# Reading a nanobody interface, mutation by mutation

A leucine on a helix sits at the heart of this binding site, ringed by nanobody side chains. It belongs to the target, a phage head morphogenesis domain-containing protein. All structures and outcomes here are computed predictions, plausible but untested by experiment.

Target sequence: MVLSRKRKRTPPKLSRQPENQYRTSLRAIAQAVGEIVSGSYDGSNDSVTEIMAALDSYSELITPWAQRVAQRFALDVNRHNEKQWRVRSQQISQELRHLVDNAPVGQVMRSIIEEQVKYIKSLPIEAANRVYDIHNQAIEAVVTGGRHEPFAQKIVRTGEVAVSRAKLIARTEMGRAEVALTQARALSIGSTGYIWRTAHDGDVRDSHQHMEGQFVEWGKPPTLDGLTGHAGTLPNCRCYCEVVIPEA

Starting nanobody: EVQLVESGGGVVQPGGSLRLSCAASGFPISIVNMYWYRQAAGIERELIASILRSGSIDYVKSVKGRFTISRDNSENTMYLQMNSLRAEDTGLYYCATGVFEARSEDEIDHWGQGTLVTVSS

The two are predicted to dock like this:
């Protein structure tokens, strides 16, 4: 996040610590999900039924833990975002620093927490759906003269799929939470939008590179490659918002 | 629904024994860490025994050597065998569970309602 009132641009410092801590937490759940599947699966309909029931109950069982993890994540991201805003706004004026200090983020914080609880609890459910779907494919294959074994191997690997999913969630949700907090603070000080900036590190997609230097209204996020979002909110996006503050 | 139901509490003489049970429903206990907590009148609940998902067991010093925690995954039940009971063992005994290792009661995910143990002559 970078504030602009025609000052020299400086890319924001990004902290990976909230993302890393969140990823570690999500990975732990994903590994536990994998163990439930591999510990009970024997190829039978009964074992699949037991796995689905266990994963449903596991999703409910983890709710208090998911709430604590989501709250810690949101608080850590907000603490970092608040510090960056204080430093950048003070470089512009005392009045802007005061407005930023009083920015109301409570509703955005509650929304971030609520969304993360849903993502965390979805990991056991997505695994259950995967096991069910692959098991049905195995049944269809056997009925048509195929083999069960390739599908059994896919089911046993459900934990690895959940770990990959967990890593993606942590990366994507870090960016989404940062931008949501930046948007909330920017709107509170009268910003109508930002300039889309790319990281210039050679990994930027062509569609994202085309956004470089363009003004984006907070209410009108662009759609790039079928995905709608602000700079930094799209999967694997290293772009950032250079917030525009209107002249008084 | 996730439930933990303790049983086996009662009145016993000093030096006696009791076996507490914690029956879990709505989830398999093999996938969580399980704990026994104790609360005497007028004080905070204290952790007294743990059995982790890995099978690792630990006890607070005041019960070590006298109490034995165990679990039976096929019955979905955790146990606390209490031997050589003392008056200071009197209190409400809670079963608790955490998805990951809990270092404090704030990290416990689910609690039972408790079973009363009274050690008196």

Numbering runs sequentially along each chain, without an antibody scheme, and residues are the binder's unless marked as the target's. At the start, that leucine, target Leu61, meets framework Val2, Phe27 and Val32 of the CDR1 loop, and Val99 of the CDR3 loop. Each variant is made from the best design so far and compared with it. Only improvements are carried forward.

## 1. Phe27→Val

Q: Is Phe27→Val predicted to disrupt association with the target?

A: Yes, modelled association is disrupted. Phe27 in CDR1 rests against target Leu61, and with valine the binder has no reliable placement. The shorter side chain probably cannot cover the leucine as the ring does.

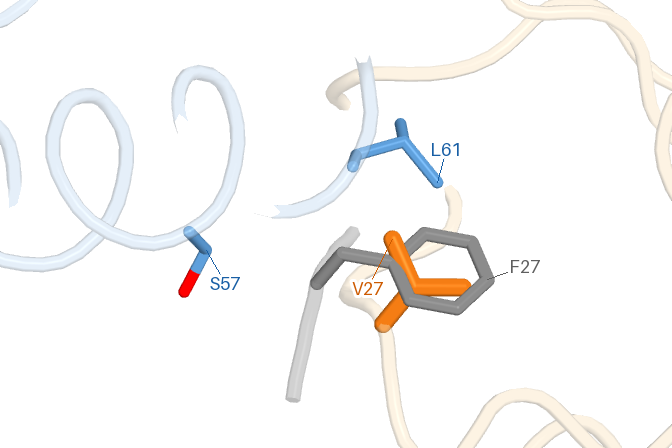
Phe27→Val near target Ser57 and Leu61, with the old side chain gray, the new one orange and target residues blue. Each close-up shows one of several predicted models, with close polar atoms joined by dashes; some don't hold up in repeat predictions, and the text doesn't count them.

## 2. Val99→Leu/Asp106→Tyr

Q: Does Val99→Leu/Asp106→Tyr show enhanced predicted affinity over the best design so far?

A: No, it is greatly diminished. In CDR3, Val99 nestles against target Tyr58, Leu61 and Ile62, while Asp106 only grazes target Arg68. Both mutations add bulk and no convincing complex forms, but this variant cannot separate their effects.

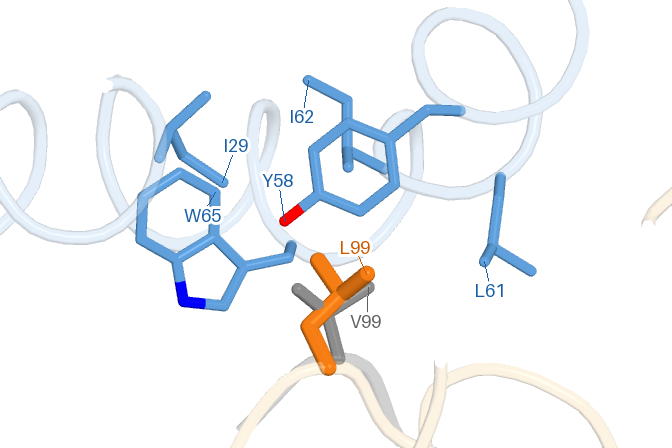
Val99→Leu among target Ile29, Tyr58, Leu61, Ile62 and Trp65.

## 3. Arg53→His

Q: What is the expected affinity change for Arg53→His?

A: None to speak of. Arg53 in CDR2 forms a salt bridge with target Glu35, whereas the shorter, mostly neutral histidine makes no lasting contact. The bridge seems to contribute little, as is common when water competes for both charges. Arginine stays.

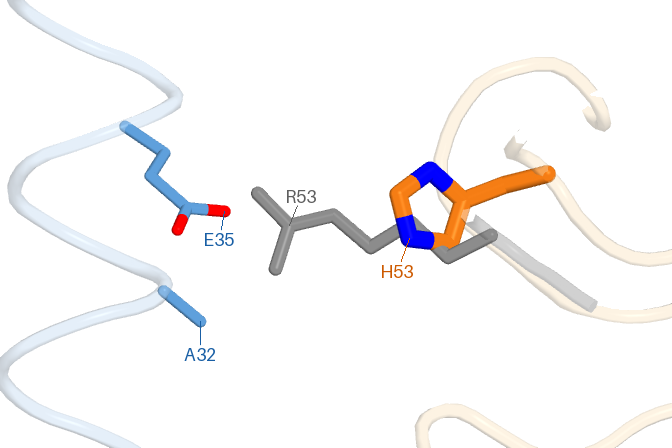
Arg53→His beside target Ala32 and Glu35.

## 4. Ile108→Gln

Q: Does Ile108→Gln disrupt the modelled association?

A: Yes, severely. Ile108 in CDR3 merely brushes target Arg68, yet glutamine leaves the binder's position uncertain. So slight a contact does not explain the loss; perhaps the hydrophobic isoleucine supports the loop's own shape.

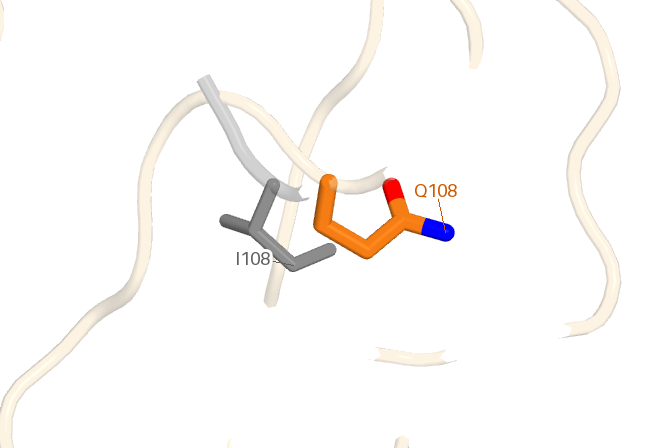
Ile108→Gln, with no target residue close enough to draw.

## 5. Val32→Leu

Q: Does Val32→Leu enhance computed affinity over the best design so far?

A: No, it is sharply diminished. Val32 in CDR1 lies against target Leu61, and the leucine variant finds no dependable binding arrangement. Both side chains are hydrophobic, so extra length or different branching is the likely trouble.

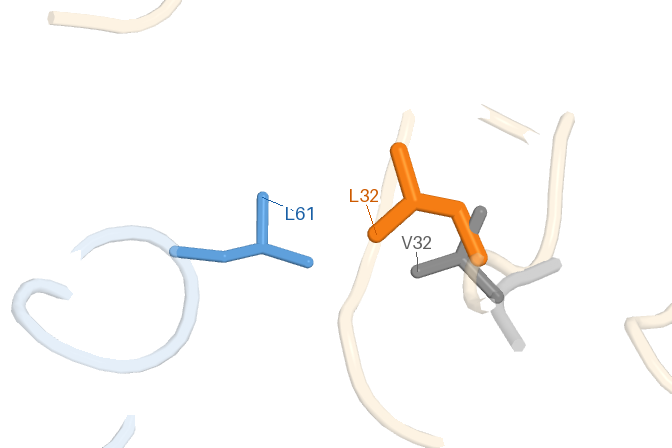
Val32→Leu next to target Leu61.

## 6. Val99→Leu

Q: What affinity change is expected for Val99→Leu alone?

A: A decrease. Valine's fit against target Tyr58, Leu61 and Ile62 gives way to an uncertain complex, suggesting little room for a longer side chain. The loss is milder than in variant 2, so Asp106→Tyr probably adds harm there.

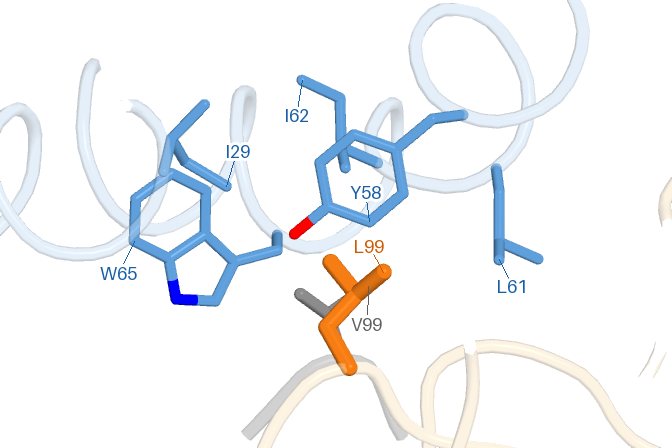
Val99→Leu with target Ile29, Tyr58, Leu61, Ile62 and Trp65.

## 7. Arg53→Tyr

Q: Is Arg53→Tyr expected to disrupt association?

A: Yes, predicted association is badly disrupted. The design loses its well-defined placement, along with the salt bridge to target Glu35. Histidine gives up that bridge harmlessly, so tyrosine's large, rigid ring is the more plausible cause.

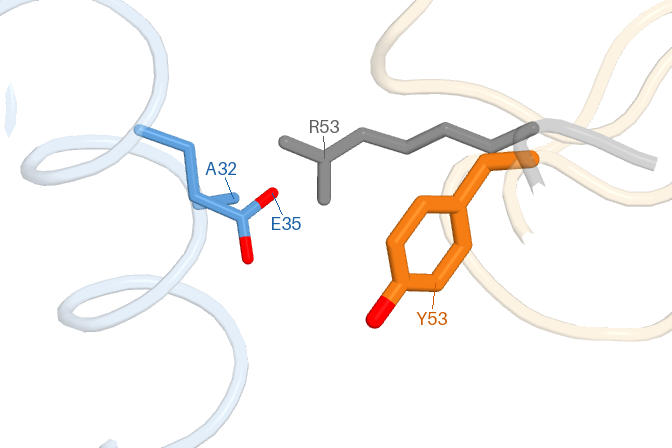
Arg53→Tyr beside target Ala32 and Glu35.

## 8. Gly26→Asn/His110→Phe

Q: Does Gly26→Asn/His110→Phe show enhanced predicted affinity?

A: No, it is comparable. Position 26 in CDR1 skims target Ser57 either way. In CDR3, His110 hydrogen-bonds to the backbone of target Leu61 and leans on target Pro64. Phenylalanine cannot make that bond but packs against both residues, and Ile31 gains contact with target Leu61. Added packing may offset the lost bond. Neither mutation is kept.

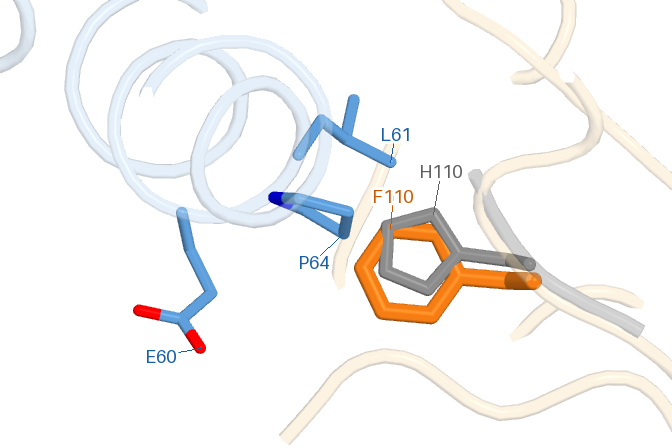
His110→Phe near target Glu60, Leu61 and Pro64.

## 9. Ile31→Tyr

Q: What is the expected affinity change for Ile31→Tyr?

A: A large increase. Ile31 in CDR1 contacts target Ile36 and Tyr58. Tyrosine keeps both and also reaches target Ala54, so its broad ring probably covers this hydrophobic patch more fully. Tyr31 is carried forward.

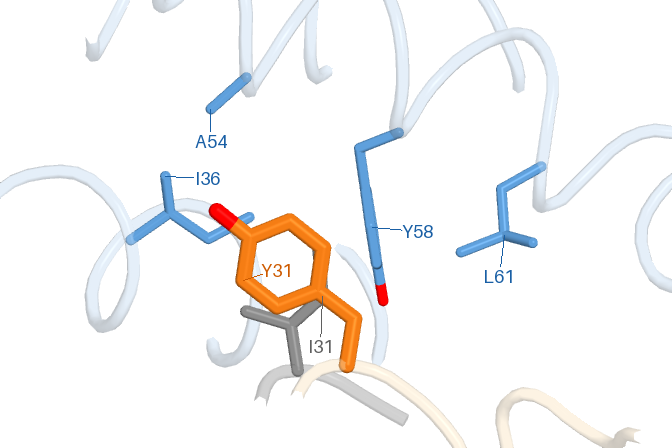
Ile31→Tyr among target Ile36, Ala54, Tyr58 and Leu61.

## 10. Tyr31→Leu/Val32→Ala

Q: Does Tyr31→Leu/Val32→Ala disrupt the modelled association?

A: Yes, it does. Leu31 retains target Ile36 and Ala54 but loses target Tyr58. Ala32 scarcely reaches target Leu61, and Val2 no longer packs there. Asp109 gains a hydrogen bond to the backbone of target Trp65, apparently too little to compensate for the thinner packing. Either mutation, or both, could be responsible.

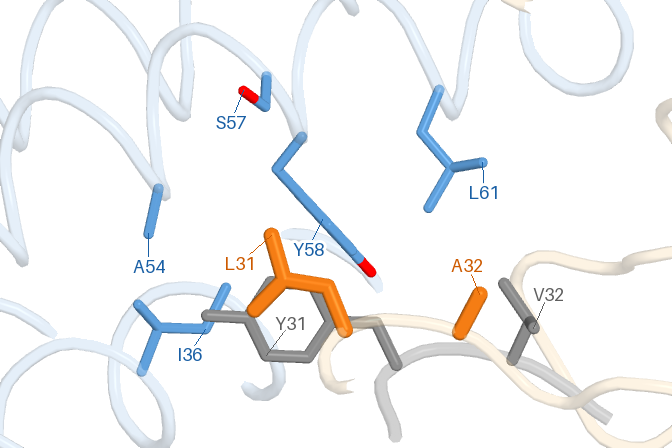
Tyr31→Leu/Val32→Ala with target Ile36, Ala54, Ser57, Tyr58 and Leu61.

## 11. Phe100→Val/Glu107→Ala

Q: Does Phe100→Val/Glu107→Ala enhance computed affinity over the best design so far?

A: No, it is greatly diminished. In CDR3, Phe100 presses against target Ala28, Ile29 and Trp65, while the backbone of Glu107 hydrogen-bonds to target Arg68. The variant has no trustworthy bound position. Alanine retains a backbone able to bond, making the lost ring the likelier cause, though neither mutation is tested alone.

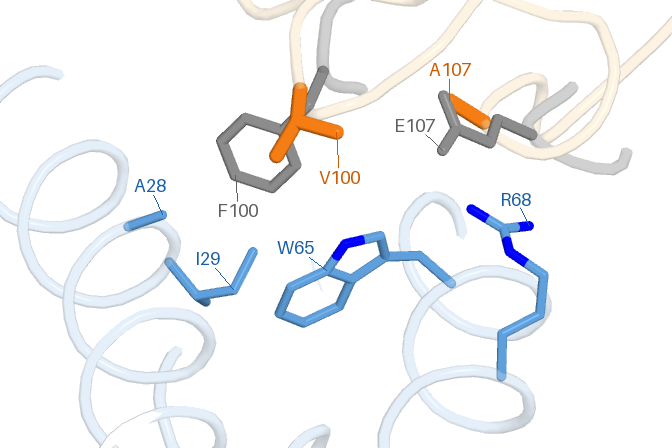
Phe100→Val/Glu107→Ala with target Ala28, Ile29, Trp65 and Arg68.

## 12. Arg53→Lys/Glu105→Met

Q: What affinity change is expected for Arg53→Lys/Glu105→Met?

A: An increase. Lys53 stays positive but drops the salt bridge to target Glu35, and position 105 in CDR3 has no persistent target contact before or after. The contacts do not explain the gain, and neither mutation can claim it alone. Both are carried forward.

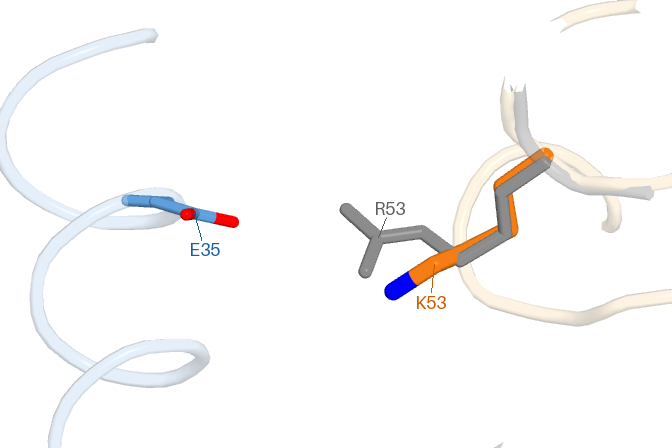
Arg53→Lys beside target Glu35.

## 13. Tyr31→Ile

Q: Is Tyr31→Ile predicted to disrupt association?

A: Yes, modelled association weakens. Isoleucine keeps target Ile36 and Tyr58 but loses target Ala54. New hydrogen bonds join the Gly26 backbone to target Ser57, and Asp109 to the backbone of target Trp65, yet they seem not to replace the ring's coverage. Tyr31 stays.

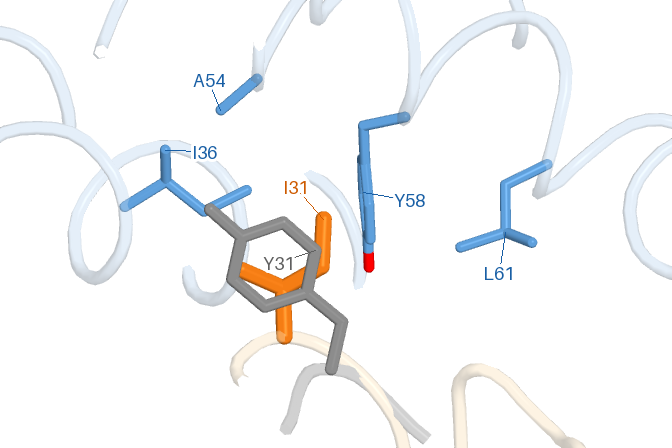
Tyr31→Ile among target Ile36, Ala54, Tyr58 and Leu61.

## 14. Gly98→Ala

Q: Does Gly98→Ala show enhanced predicted affinity over the best design so far?

A: Yes, it is enhanced. Neither residue at this CDR3 position makes steady contact with the target, but neighbouring Val99 trades target Tyr58 for target Trp65. Alanine allows fewer backbone shapes than glycine, so it may steady the loop in a useful position. Ala98 is carried forward.

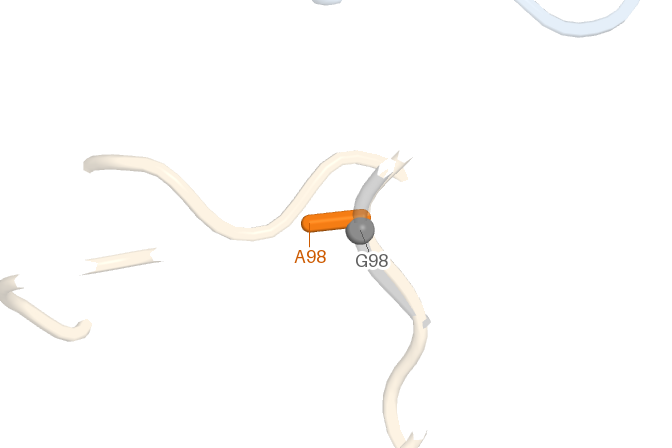
Gly98→Ala, with no target residue near enough to show.

## 15. Tyr31→Ala

Q: What is the expected affinity change for Tyr31→Ala?

A: A large decrease. Tyrosine spans target Ile36, Ala54 and Tyr58, while alanine's methyl group holds none of them. Together with isoleucine's milder loss, this suggests that coverage of the patch is what matters.

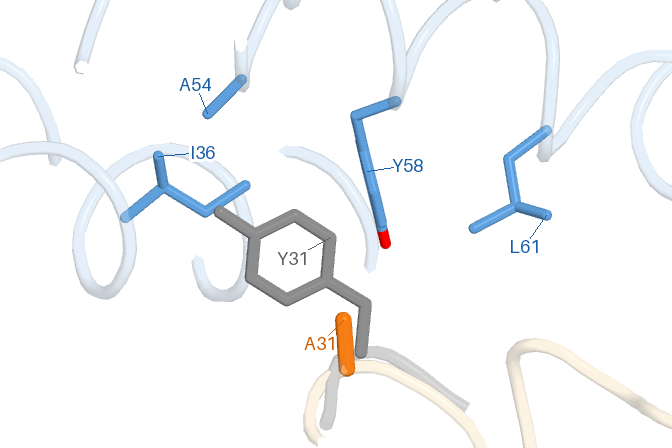
Tyr31→Ala among target Ile36, Ala54, Tyr58 and Leu61.

## 16. Phe27→Leu/Ile108→Leu

Q: Does Phe27→Leu/Ile108→Leu disrupt the modelled association?

A: Yes, severely. Leu27 still meets target Leu61, though without an aromatic face. The backbone of Ile108 by now hydrogen-bonds to target Arg68, which Leu108 only grazes. The effects cannot be separated, but hydrophobic character alone appears insufficient at one or both positions.

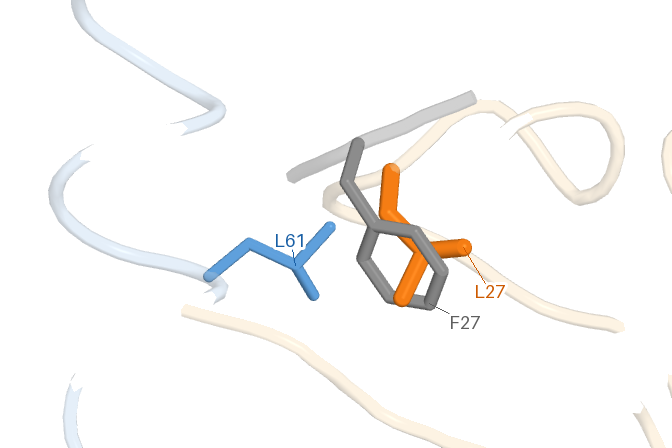
Phe27→Leu next to target Leu61.

## 17. Asp106→Ala

Q: Does Asp106→Ala enhance computed affinity?

A: No, it is comparable. Aspartate and alanine both just brush target Arg68, so the negative charge seems dispensable. Any harm from tyrosine here in variant 2 is therefore more likely due to bulk. Asp106 stays.

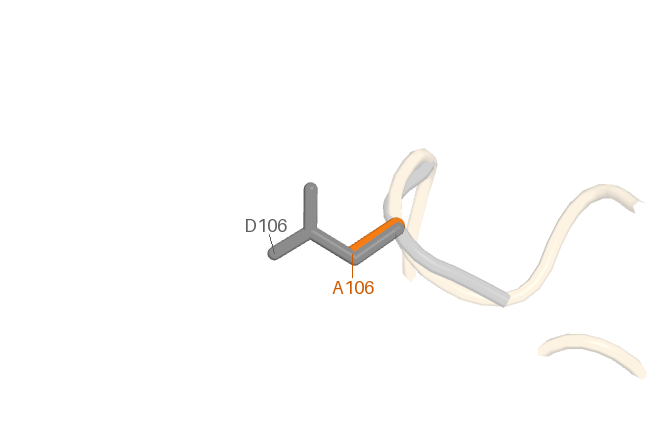
Asp106→Ala, with no target residue close enough to draw.

## The overall best design

Variant 14 ranks highest, carrying Ile31→Tyr/Arg53→Lys/Gly98→Ala/Glu105→Met. Its predicted binding is far better than the starting design's, and its interface is modelled with confidence.

Final sequence: EVQLVESGGGVVQPGGSLRLSCAASGFPISYVNMYWYRQAAGIERELIASILKSGSIDYVKSVKGRFTISRDNSENTMYLQMNSLRAEDTGLYYCATAVFEARSMDEIDHWGQGTLVTVSS

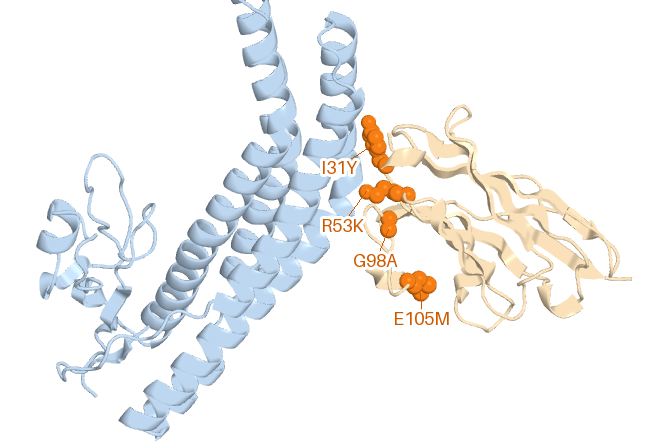
The final complex, with the target pale blue, the binder pale orange and side chains that differ from the start as orange spheres.

## What this target wants

The predictions favor closely fitted hydrophobic packing on the target's helices. Tyrosine is the best residue tried at position 31, covering target Ile36, Ala54 and Tyr58. Around target Leu61, they favor aromatic Phe27 and compact Val32 and Val99, with Val2 alongside. Phe100 supplies a ring against target Ala28, Ile29 and Trp65.

Polar contacts complete the modelled interface. Target Arg68 forms a salt bridge with Asp109 and hydrogen bonds with the backbones of Glu107 and Ile108. His110 bonds to the backbone of target Leu61 and, like Asp109, rests on target Pro64. Ala98 and Ile108 are favored, possibly for shaping CDR3, while Lys53 and Met105 are supported only as a pair.

The predictions argue against shrinking positions 27 and 31, lengthening Val32 or Val99, and placing tyrosine at 53 or glutamine at 108. The salt bridge to target Glu35 and the charge on Asp106 appear optional, whereas side-chain fit around target Leu61 and Tyr58 deserves the most care.